# Side-chain replacements in an antibody Fv modelled against a STAS domain protein

The target is a STAS domain-containing protein from Alphaproteobacteria.

Target sequence: MEYNVRGDDNSKELFLQGRLTFSDNVVFRKIVDDLKEYNGTKCVFDLSSLEFIDSAGLGMLMLLRDATVGKPFTLSIRNADGQVRRMLEIAKFDALIPFED

Starting Fv, with each chain numbered sequentially: VH: QVQLQESGPGLVAPSQSLSITCTVSGFSLTDAYVNWVRQPPGKGLEWLGMISIKGKAYYNSALKSRLSISKDNSKSQVFLKMNSLHTDDTARYYCARLQNVSSMYWGQGTTLTVSS VL: DIVLTQSPASLSASVGETVTITCRASGNIHYELAWYQQKQGKSPQLLVYSTSKLADGVPSRFSGSGSGTQYSLKINSLQPEDFGSYYCQHEKGNYFTFGGGTKLEIK

Folding the sequences together gives this model.
């Protein structure tokens, strides 16, 4: 999994690319740690270039949501498609992190 | 306790339409995707399409112009319609849950014969 | 779309033998490959997912392996109940595809 961060100090967009599995736990933990220090108003995960997610990947997204509860920013997901969208829908993830499609 | 059961006409003439119903029990259609797969006699499996939790249908691109998949959540039923039948559409038709490896279930299938 | 090519199309073997069935993908599928078994007159059943993970209740004599475009199912010490057809399967985007199948017959 690779990622890019766009936006400014008030609005961040994280573009995830490739595959999100357990092997990405170190990289994903860095994202979580950075968001714990983020003081803006908005954070969006764009999943348009994410091709695959497994149960470990879903677990990492849940940990991120839990670690950022109480922060002043809103957290949302957009542009999930294919296998990633099916996994998110089956897990009812829109109840945990709102979708902005 | 999860079950899927296909029911269809058995025999249909060429150029007519097929309608097969998959009746599910032991789960809600709001919790799982349902797939359609067919198998001609003595041949392999062919994925036809699926319907999402929210009712969006996806199709095998080679058959998309002739296929329609829909569902009725309140009746626990998924519908497969295929138009302009050929004798090559003779097959056993299955409905199945395929997206969760710990909750994978197949119906027993129903045979369609397309013959004049 | 990904095309899966299985080989051999048919295979004869004796009880106690070890066999290997192969599945070649037309592009990199990143370990996202499943194997199904279908006994005559029955619905398909999952054997292996994610290349090498055994489905619940599948005996350890079954093993899957591979990477990139080349994948294999190995059956050690064949038992009478192992004869039937085997299919590889991949999911990409909003499309599922099956390999052409391998028929495993008793010698």
């Amino acid at each position: 999994m690779e990622y890019n961060v766009r936006g400014d100090d008030n609005s961040k967009e994280l573009f995830l690319q490739g595959r999100l599995t357990f092997s990405d736990n170190v990289v994903f933990r860095k994202i979580v740690d950075d968001l714990k220090e983020y003081n803006g108003t908005k954070c969006v995960f764009d999943l348009s270039s994410l091709e695959f997610i497994d149960s470990a990947g879903l677990g990492m997204l849940m940990l991120l949501r839990d670690a950022t509860v109480g922060k002043p920013f809103t957290l949302s997901i957009r542009n999930a498609d294919g296998q990633v969208r099916r996994m998110l829908e089956i897990a009812k993830f829109d109840a945990l992190i709102p979708f902005e499609d | 306790q999860v079950q899927l059961q296909e029911s269809g006409p058995g025999l249909v003439a060429p150029s007519q339409s097929l309608s097969i119903t998959c009746t599910v029990s032991g789960f809600s259609l709001t919790d799982a995707y349902v797939n359609w797969v067919r198998q001609p006699p003595g041949k392999g499996l062919e994925w036809l399409g699926m319907i999402s939790i929210k009712g969006k249908a996806y199709y095998n691109s080679a058959l998309k112009s002739r296929l329609s998949i829909s569902k009725d959540n309140s009746k626990s039923q998924v519908f497969l319609k295929m138009n302009s039948l050929h004798t090559d559409d003779t097959a056993r038709y299955y409905c199945a849950r395929l997206q969760n490896v710990s909750s994978m279930y197949w119906g027993q299938g129903t045979t369609l014969t397309v013959s004049s | 779309d990904i095309v899966l090519t299985q080989s051999p199309a048919s295979l004869s073997a004796s009880v106690g033998e070890t066999v290997t069935i192969t599945c070649r993908a037309s592009g990199n599928i990143h370990y996202e490959l499943a194997w199904y078994q279908q006994k005559q007159g029955k619905s398909p059943q999952l054997l292996v997912y994610s290349t090498s993970k055994l489905a619940d209740g599948v005996p350890s004599r079954f093993s899957g392996s591979g990477s990139g475009t080349q994948y294999s199912l190995k059956i050690n010490s064949l038992q009478p109940e192992d004869f039937g057809s085997y299919y590889c399967q991949h999911e990409k985007g909003n499309y599922f595809t099956f390999g052409g199948g391998t028929k495993l017959e008793i010698k």

All structures and binding effects described here are computed, and none has been measured.

## CDR-H1, CDR-H2 and CDR-L3

The first mutant combines H:S52L and L:F96V (H: and L: mark the antibody's heavy and light chains; unprefixed residues belong to the target). In the starting design, which serves as the reference, H:Ser52 grazes Glu89 and L:Phe96 grazes Arg86. The mutant is a poorer predicted binder, and the model cannot place it reliably. Leucine may crowd a space suited to serine, or valine may leave a gap where the ring sat.

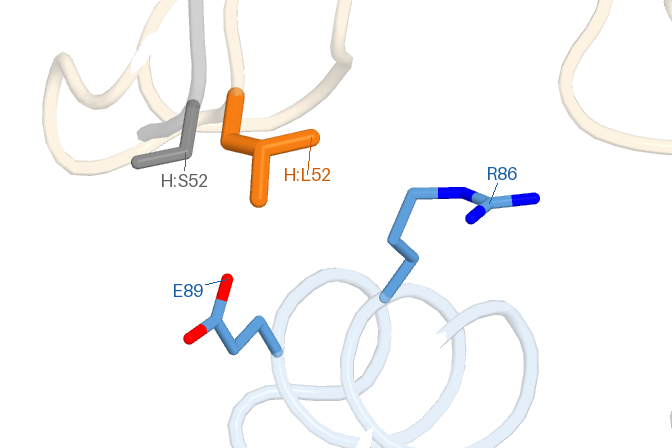
H:S52L beside Arg86 and Glu89, with the old side chain gray, the new one orange and target residues blue. These views use one predicted model apiece and draw its polar contacts as dashes; only those that persist from model to model count as bonds in the text.

Next come H:Y33Q, H:I53F and L:G93S. H:Tyr33 rests against Arg86 and Ile90 and hydrogen-bonds to Glu89, H:Ile53 lies against Glu89 and Ile90, and the backbone of L:Gly93 hydrogen-bonds to Arg86. Computed binding goes down sharply, and no dependable pose emerges. All three replacements alter residues facing the same target helix, so none can be singled out.

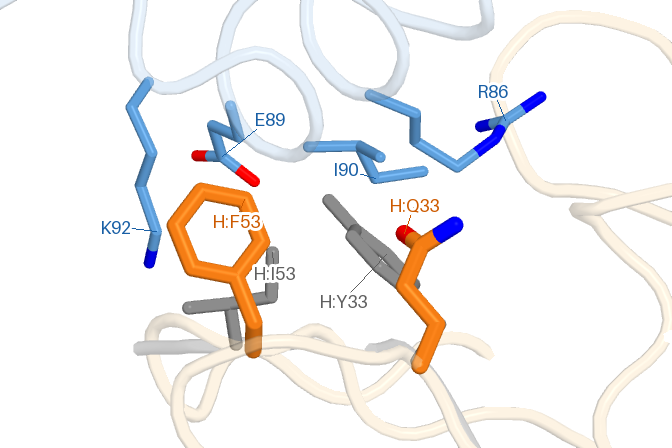
H:I53F and H:Y33Q, overlaid on the reference pose, with Arg86, Glu89, Ile90 and Lys92.

H:Y33G, made alone, removes the tyrosine side chain that touches Arg86, Glu89 and Ile90. By the model, this mutant is far less likely to bind, and its position on the target is uncertain. The tyrosine probably matters because its ring covers nonpolar surface while its hydroxyl reaches a carboxylate. Glycine can do neither.

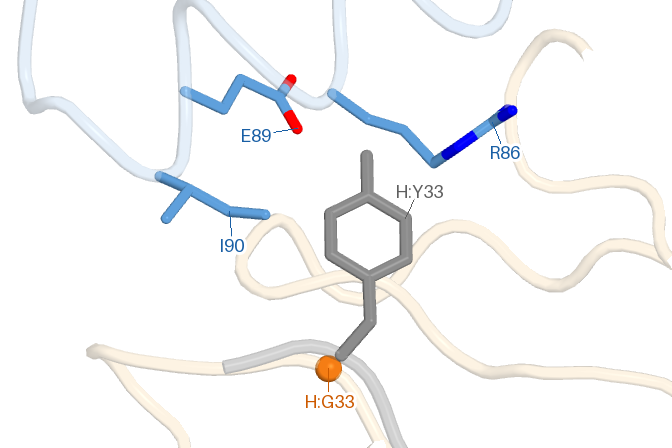
H:Y33G, overlaid on the reference pose, with Arg86, Glu89 and Ile90.

A light-chain mutant carries L:E32D, L:E91D, L:G93D and L:F96I. L:Glu32 lies against Phe52, while L:Glu91 touches Gln83 and forms a salt bridge with Arg86, the residue also met by L:Gly93 and, lightly, L:Phe96. The set is predicted to diminish binding greatly and yields no trustworthy complex. Extra negative charge near an arginine is evidently not enough. The shorter aspartates may fail to reach the glutamates' partners, although the other replacements could equally be responsible.

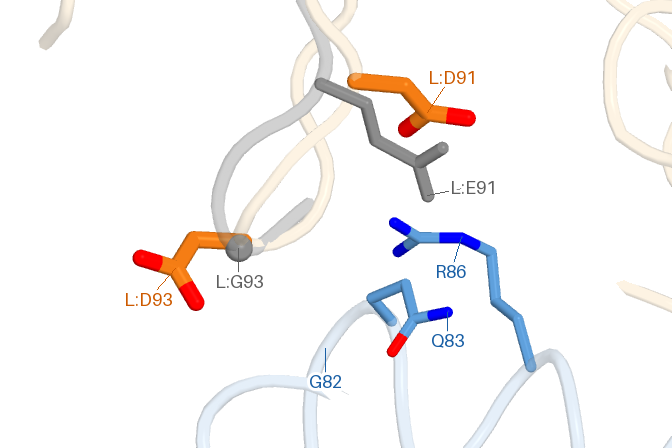
L:G93D and L:E91D, overlaid on the reference pose, with Gly82, Gln83 and Arg86.

H:Y33R puts a long, positive side chain in place of the tyrosine spanning Arg86, Glu89 and Ile90. The result is far inferior by the score, with no settled pose. Arginine could in principle pair with Glu89, but it would also bring like charge toward Arg86. Since glycine fares badly too, loss of the aromatic ring and its hydroxyl is the simpler explanation.

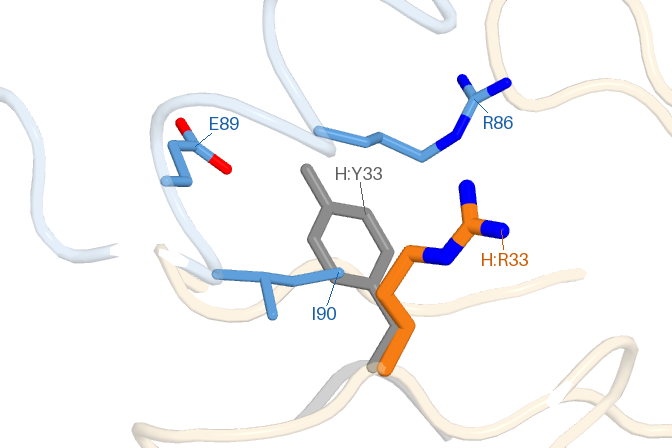
H:Y33R, overlaid on the reference pose, with Arg86, Glu89 and Ile90.

Another mutant joins H:Y33G to L:E91L and L:N94G. Each original residue meets Arg86: H:Tyr33 by packing, L:Glu91 by a salt bridge and L:Asn94 by a hydrogen bond. This is a much poorer predicted binder, which the model cannot dock with confidence. H:Y33G is already very costly alone, so little can be learned about the light-chain pair.

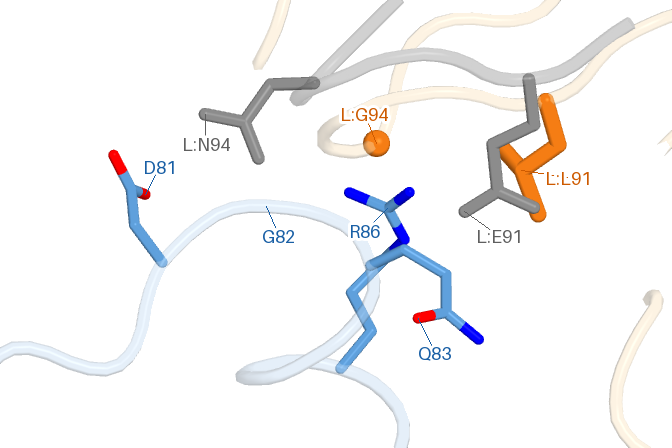
L:E91L and L:N94G, overlaid on the reference pose, with Asp81, Gly82, Gln83 and Arg86.

## The light-chain loops

L:H30Y, L:T51S and L:N94D are made together. L:His30 lies against Arg19 and shares a backbone hydrogen bond with it, L:Thr51 has no persistent target contact, and L:Asn94 hydrogen-bonds to Arg86. Computed binding falls steeply, leaving the pose unresolved. Aspartate might seem a natural partner for Arg86, but Asp81 is also nearby and could repel it. This grouped change does not isolate that effect.

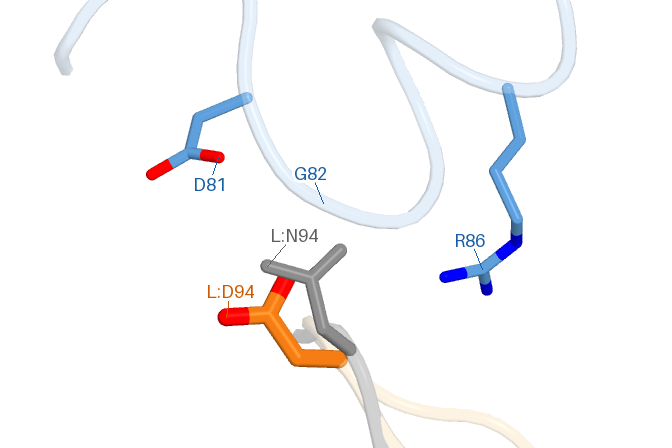
L:N94D with Asp81, Gly82 and Arg86.

The pair L:E91R and L:F96L replaces the glutamate that touches Gln83 and pairs with Arg86, along with the ring at that arginine's edge. The mutant is much less likely to bind, by the model, and no reliable arrangement is found. Charge reversal is a plausible cause, since it exchanges attraction to Arg86 for repulsion, though the smaller leucine may contribute.

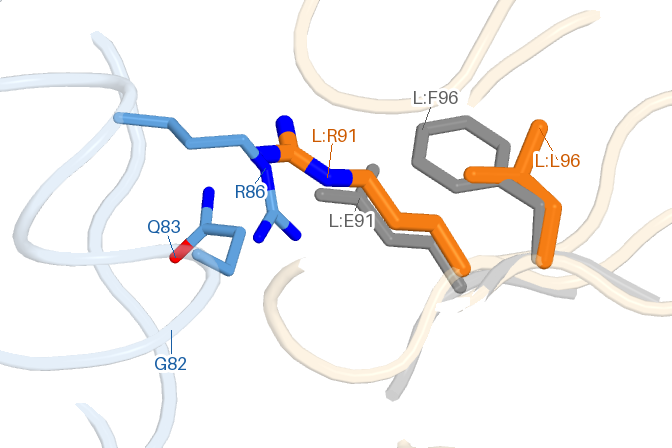
L:E91R and L:F96L, overlaid on the reference pose, with Gly82, Gln83 and Arg86.

## CDR-H3 and the flanking loops

H:L98W enlarges a CDR-H3 residue that has no stable contact with the target. It is predicted to boost binding, and the mutant becomes the reference. The tryptophan makes no lasting contact either. Instead, L:Ser50 gains a hydrogen bond to Arg19, while L:His30 loses its backbone bond to Arg19 and L:Glu32 leaves Phe52. These contacts do not readily explain the gain, but the larger ring may act indirectly by adjusting how the loops sit.

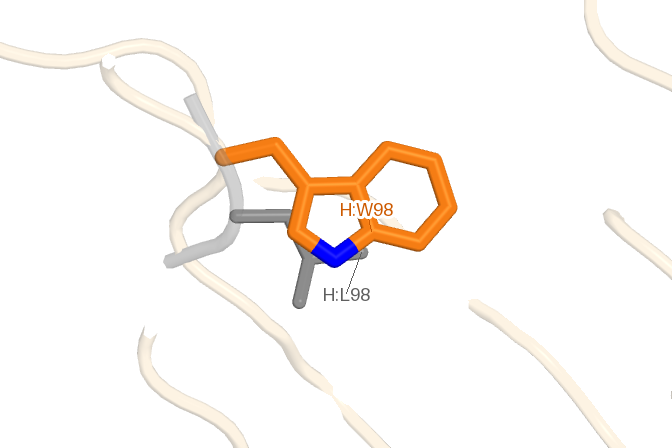
H:L98W, with no target residue near enough to be drawn.

The reversal H:W98L is then combined with H:V101P, L:E32Q and L:G93S. Neither heavy-chain residue holds a steady contact, L:Glu32 now forms a salt bridge with Arg19, and L:Gly93 keeps its backbone bond to Arg86. This mutant is inferior by the score. H:Leu98 and H:Pro101 stay clear of the target. L:Gln32 hydrogen-bonds to Arg19 and the Glu51 backbone and touches Phe52, and L:Phe96 settles against Arg86, but L:Ser93 only brushes Asp81 and Gly82. Losing the tryptophan, the salt bridge and the backbone bond together presumably outweighs the new contacts.

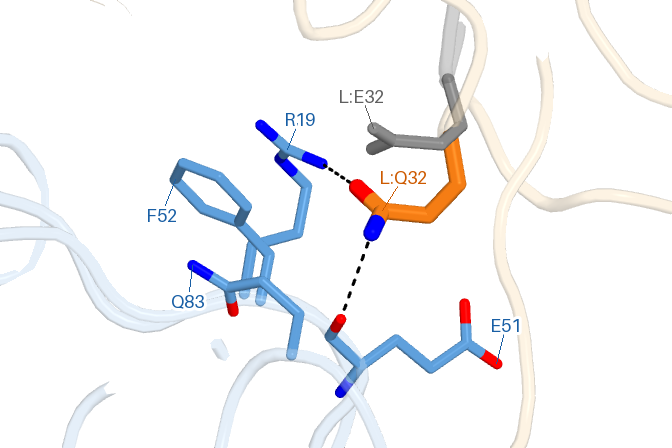
L:E32Q with Arg19, Glu51, Phe52 and Gln83.

The following mutant brings together H:N100D, H:V101M, H:S102N and L:H30K. Of the original residues, only H:Asn100 consistently touches the target, at Met87. Computed binding goes up, and all four replacements pass into the reference. H:Asp100 stays against Met87, H:Met101 reaches Phe52, and L:Lys30 forms a salt bridge with Glu51, whereas H:Asn102 finds no regular partner. A flexible nonpolar chain on an aromatic ring and a new charge pair are both reasonable sources of the gain.

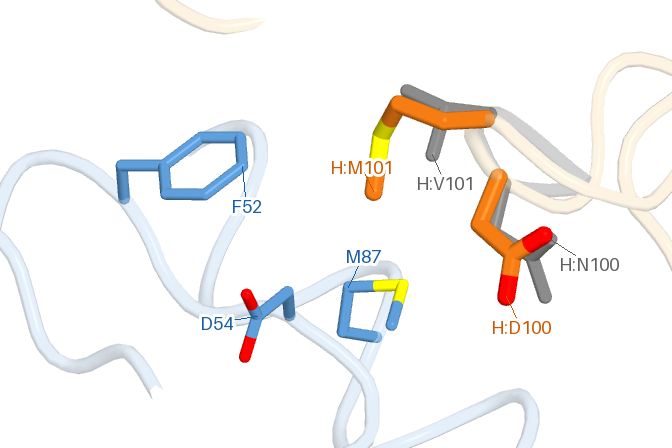
H:N100D and H:V101M with Phe52, Asp54 and Met87.

H:I53L and L:T51A alter, respectively, a residue lying against Glu89 and Ile90 and one without sustained target contact. The mutant is a better predicted binder and is adopted as the reference. H:Leu53 touches the same residues as isoleucine did, and L:Ala51 remains out of contact. The contacts thus leave the improvement unexplained, although leucine's different branching might fit the helix more comfortably.

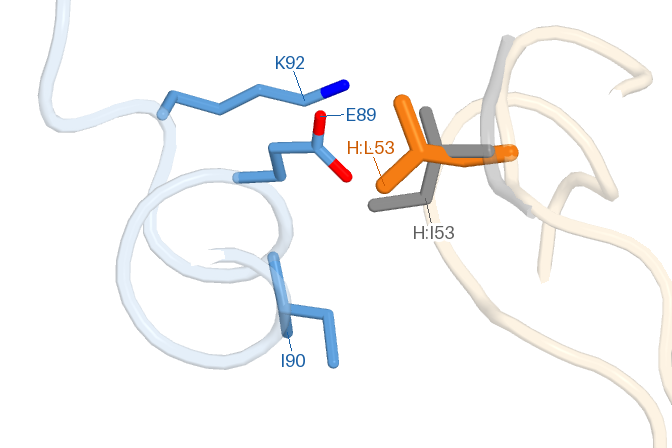
H:I53L with Glu89, Ile90 and Lys92.

In the next mutant, H:Q99L, H:D100N and L:K30Y replace a glutamine against Ile90, an aspartate against Met87 and the lysine paired with Glu51. The combination is superior by the score and takes over as the reference. H:Leu99 has no steady contact, but H:Trp98 now lies against Arg86, Met87 and Ile90. The restored H:Asn100 still touches Met87, and L:Tyr30 rests on Arg19, whose hydrogen bond to L:Ser50 disappears.

The benefit may come from seating the broad tryptophan ring on the helix, though no single replacement can be credited. Tyrosine at L:30 also appeared in the much poorer mutant containing L:N94D, which suggests that its companions or its context caused that loss.

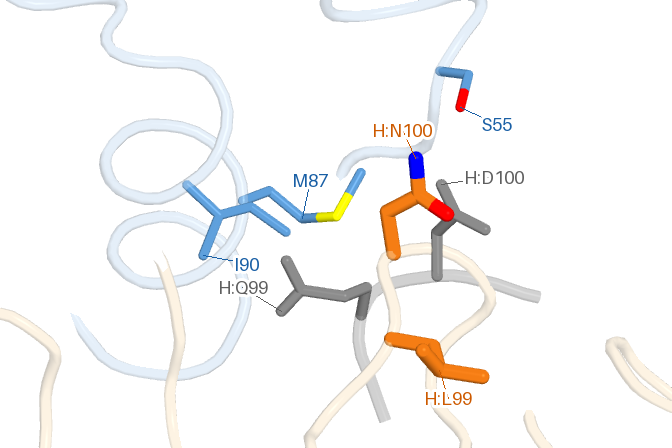
H:D100N and H:Q99L with Ser55, Met87 and Ile90.

## CDR-L3 and its neighbours around Arg86

L:E91D and L:N94K change the side chains that hold Arg86 by a salt bridge and a hydrogen bond. Together they are predicted to diminish binding severely, and the complex is no longer well defined. Aspartate keeps the charge but shortens the reach, while lysine adds positive charge beside the arginine. Either could disturb its polar surroundings.

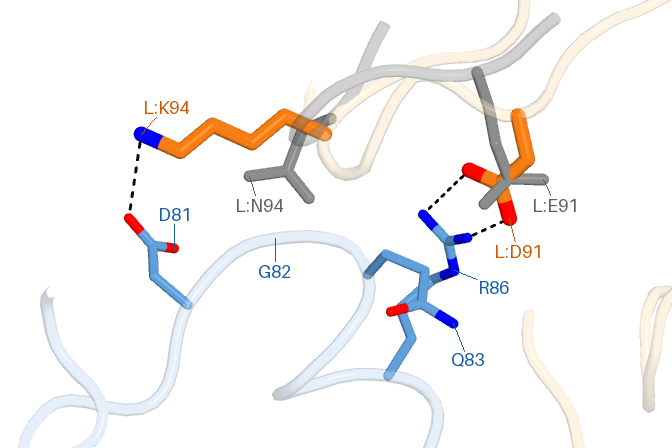
L:N94K and L:E91D with Asp81, Gly82, Gln83 and Arg86.

An all-aromatic set follows: L:Y30F, L:G93Y and L:F96Y. In the reference, L:Tyr30 lies on Arg19, L:Gly93 bonds to Arg86 through its backbone, and L:Phe96 presses against Arg86. By the model, binding becomes far less likely, with no convincing pose. Two replacements merely remove or add a hydroxyl, so the ring introduced at the glycine is the likeliest, though unproven, cause.

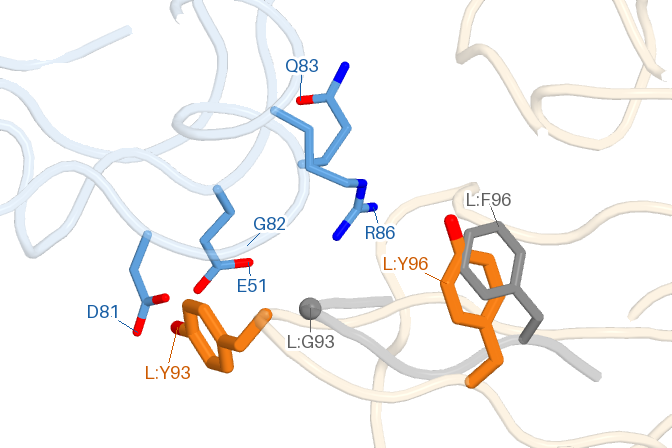
L:G93Y and L:F96Y with Glu51, Asp81, Gly82, Gln83 and Arg86.

H:D31L, H:Y33M, H:N100F and L:G93F install nonpolar side chains. They replace the aspartate paired with Lys92, the tyrosine across Arg86, Glu89 and Ile90, the asparagine against Met87, and the glycine bonded to Arg86. The mutant is a far poorer predicted binder and cannot be positioned reliably. Added hydrophobic surface apparently does not compensate for giving up specific polar partners.

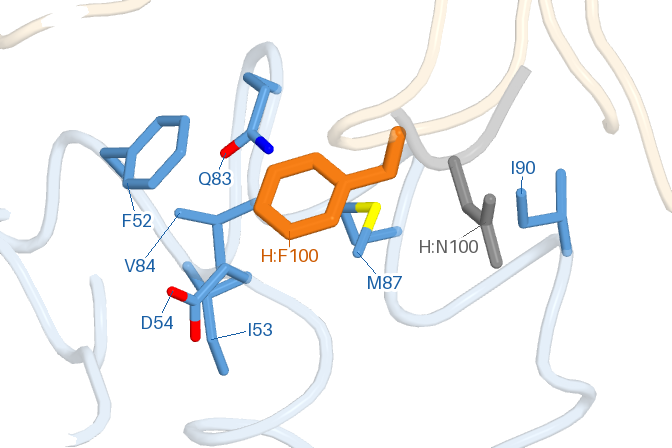
H:N100F, overlaid on the reference pose, with target residues including Phe52, Gln83, Met87 and Ile90.

L:G93H alone gives a side chain to the glycine whose backbone bonds to Arg86. Computed binding drops by a wide margin. The histidine loses that bond and only skims Glu51, and L:Phe96 comes away from Arg86. CDR-H3 also rearranges: H:Asn102 switches its hydrogen bond from Gln83 to Arg86, H:Asn100 gains a backbone bond to Gln83, and H:Met101 touches Phe52. Glycine probably permits a close approach or loop conformation that side chains hinder, consistent with serine also losing the Arg86 bond here.

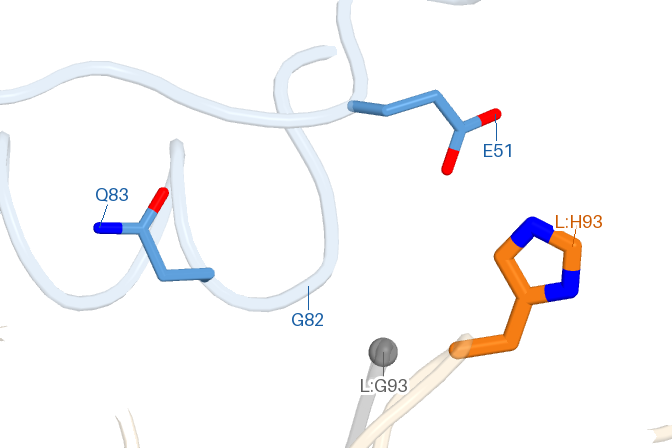
L:G93H with Glu51, Gly82 and Gln83.

H:L53G, L:Y30T and L:F96H reduce the side chains resting on Glu89, Arg19 and Arg86, respectively. This mutant is greatly inferior by the score, and its pose is indeterminate. Removing packing surface at several separate sites is a likely reason, but their shares cannot be distinguished.

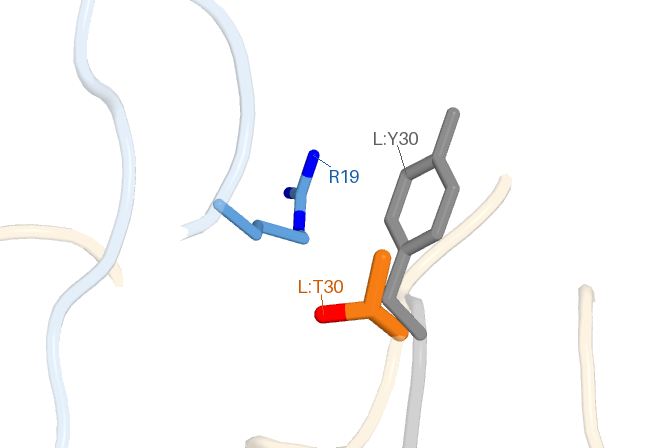
L:Y30T, overlaid on the reference pose, with Arg19.

## The resulting interface

The best design is the reference established by H:Q99L, H:D100N and L:K30Y. Relative to the start, it carries H:I53L, H:L98W, H:Q99L, H:V101M, H:S102N, L:H30Y and L:T51A. It is a far better predicted binder, with a confidently modelled interface.

Its sequence is: VH: QVQLQESGPGLVAPSQSLSITCTVSGFSLTDAYVNWVRQPPGKGLEWLGMISLKGKAYYNSALKSRLSISKDNSKSQVFLKMNSLHTDDTARYYCARWLNMNSMYWGQGTTLTVSS VL: DIVLTQSPASLSASVGETVTITCRASGNIYYELAWYQQKQGKSPQLLVYSASKLADGVPSRFSGSGSGTQYSLKINSLQPEDFGSYYCQHEKGNYFTFGGGTKLEIK

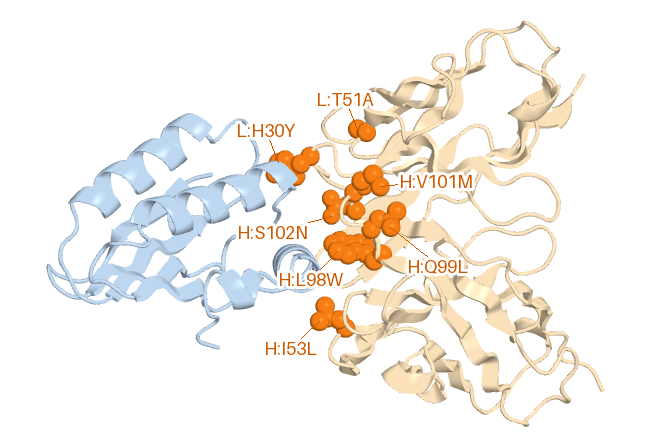
The whole final complex, with the target pale blue, the binder pale orange and side chains that differ from the start as orange spheres.

The predictions favor a binder organized around Arg86 and its helix. Aromatic and nonpolar side chains at H:Tyr33, H:Met50, H:Trp98 and L:Phe96 pack against this arginine, while L:Glu91, L:Asn94 and the L:Gly93 backbone supply its polar partners. Along the helix, H:Trp98 covers Met87 and Ile90, H:Tyr33 and H:Leu53 meet Glu89, H:Asn100 touches Met87, and H:Asn102 hydrogen-bonds to Gln83. On the target's loops, the favored design offers acidic partners to Lys92 and Arg19, through H:Asp31 and L:Glu32, and lays the ring of L:Tyr30 on Arg19.

Single replacements give the firmest support to tyrosine at H:33, glycine at L:93 and tryptophan at H:98. Grouped replacements argue, less directly, for keeping a full-length glutamate at L:91, a neutral amide at L:94 and phenylalanine at L:96. The predictions disfavor removing the H:Tyr33 ring, adding bulk at L:93, and shortening Arg86's acidic partner or placing positive charge beside that arginine.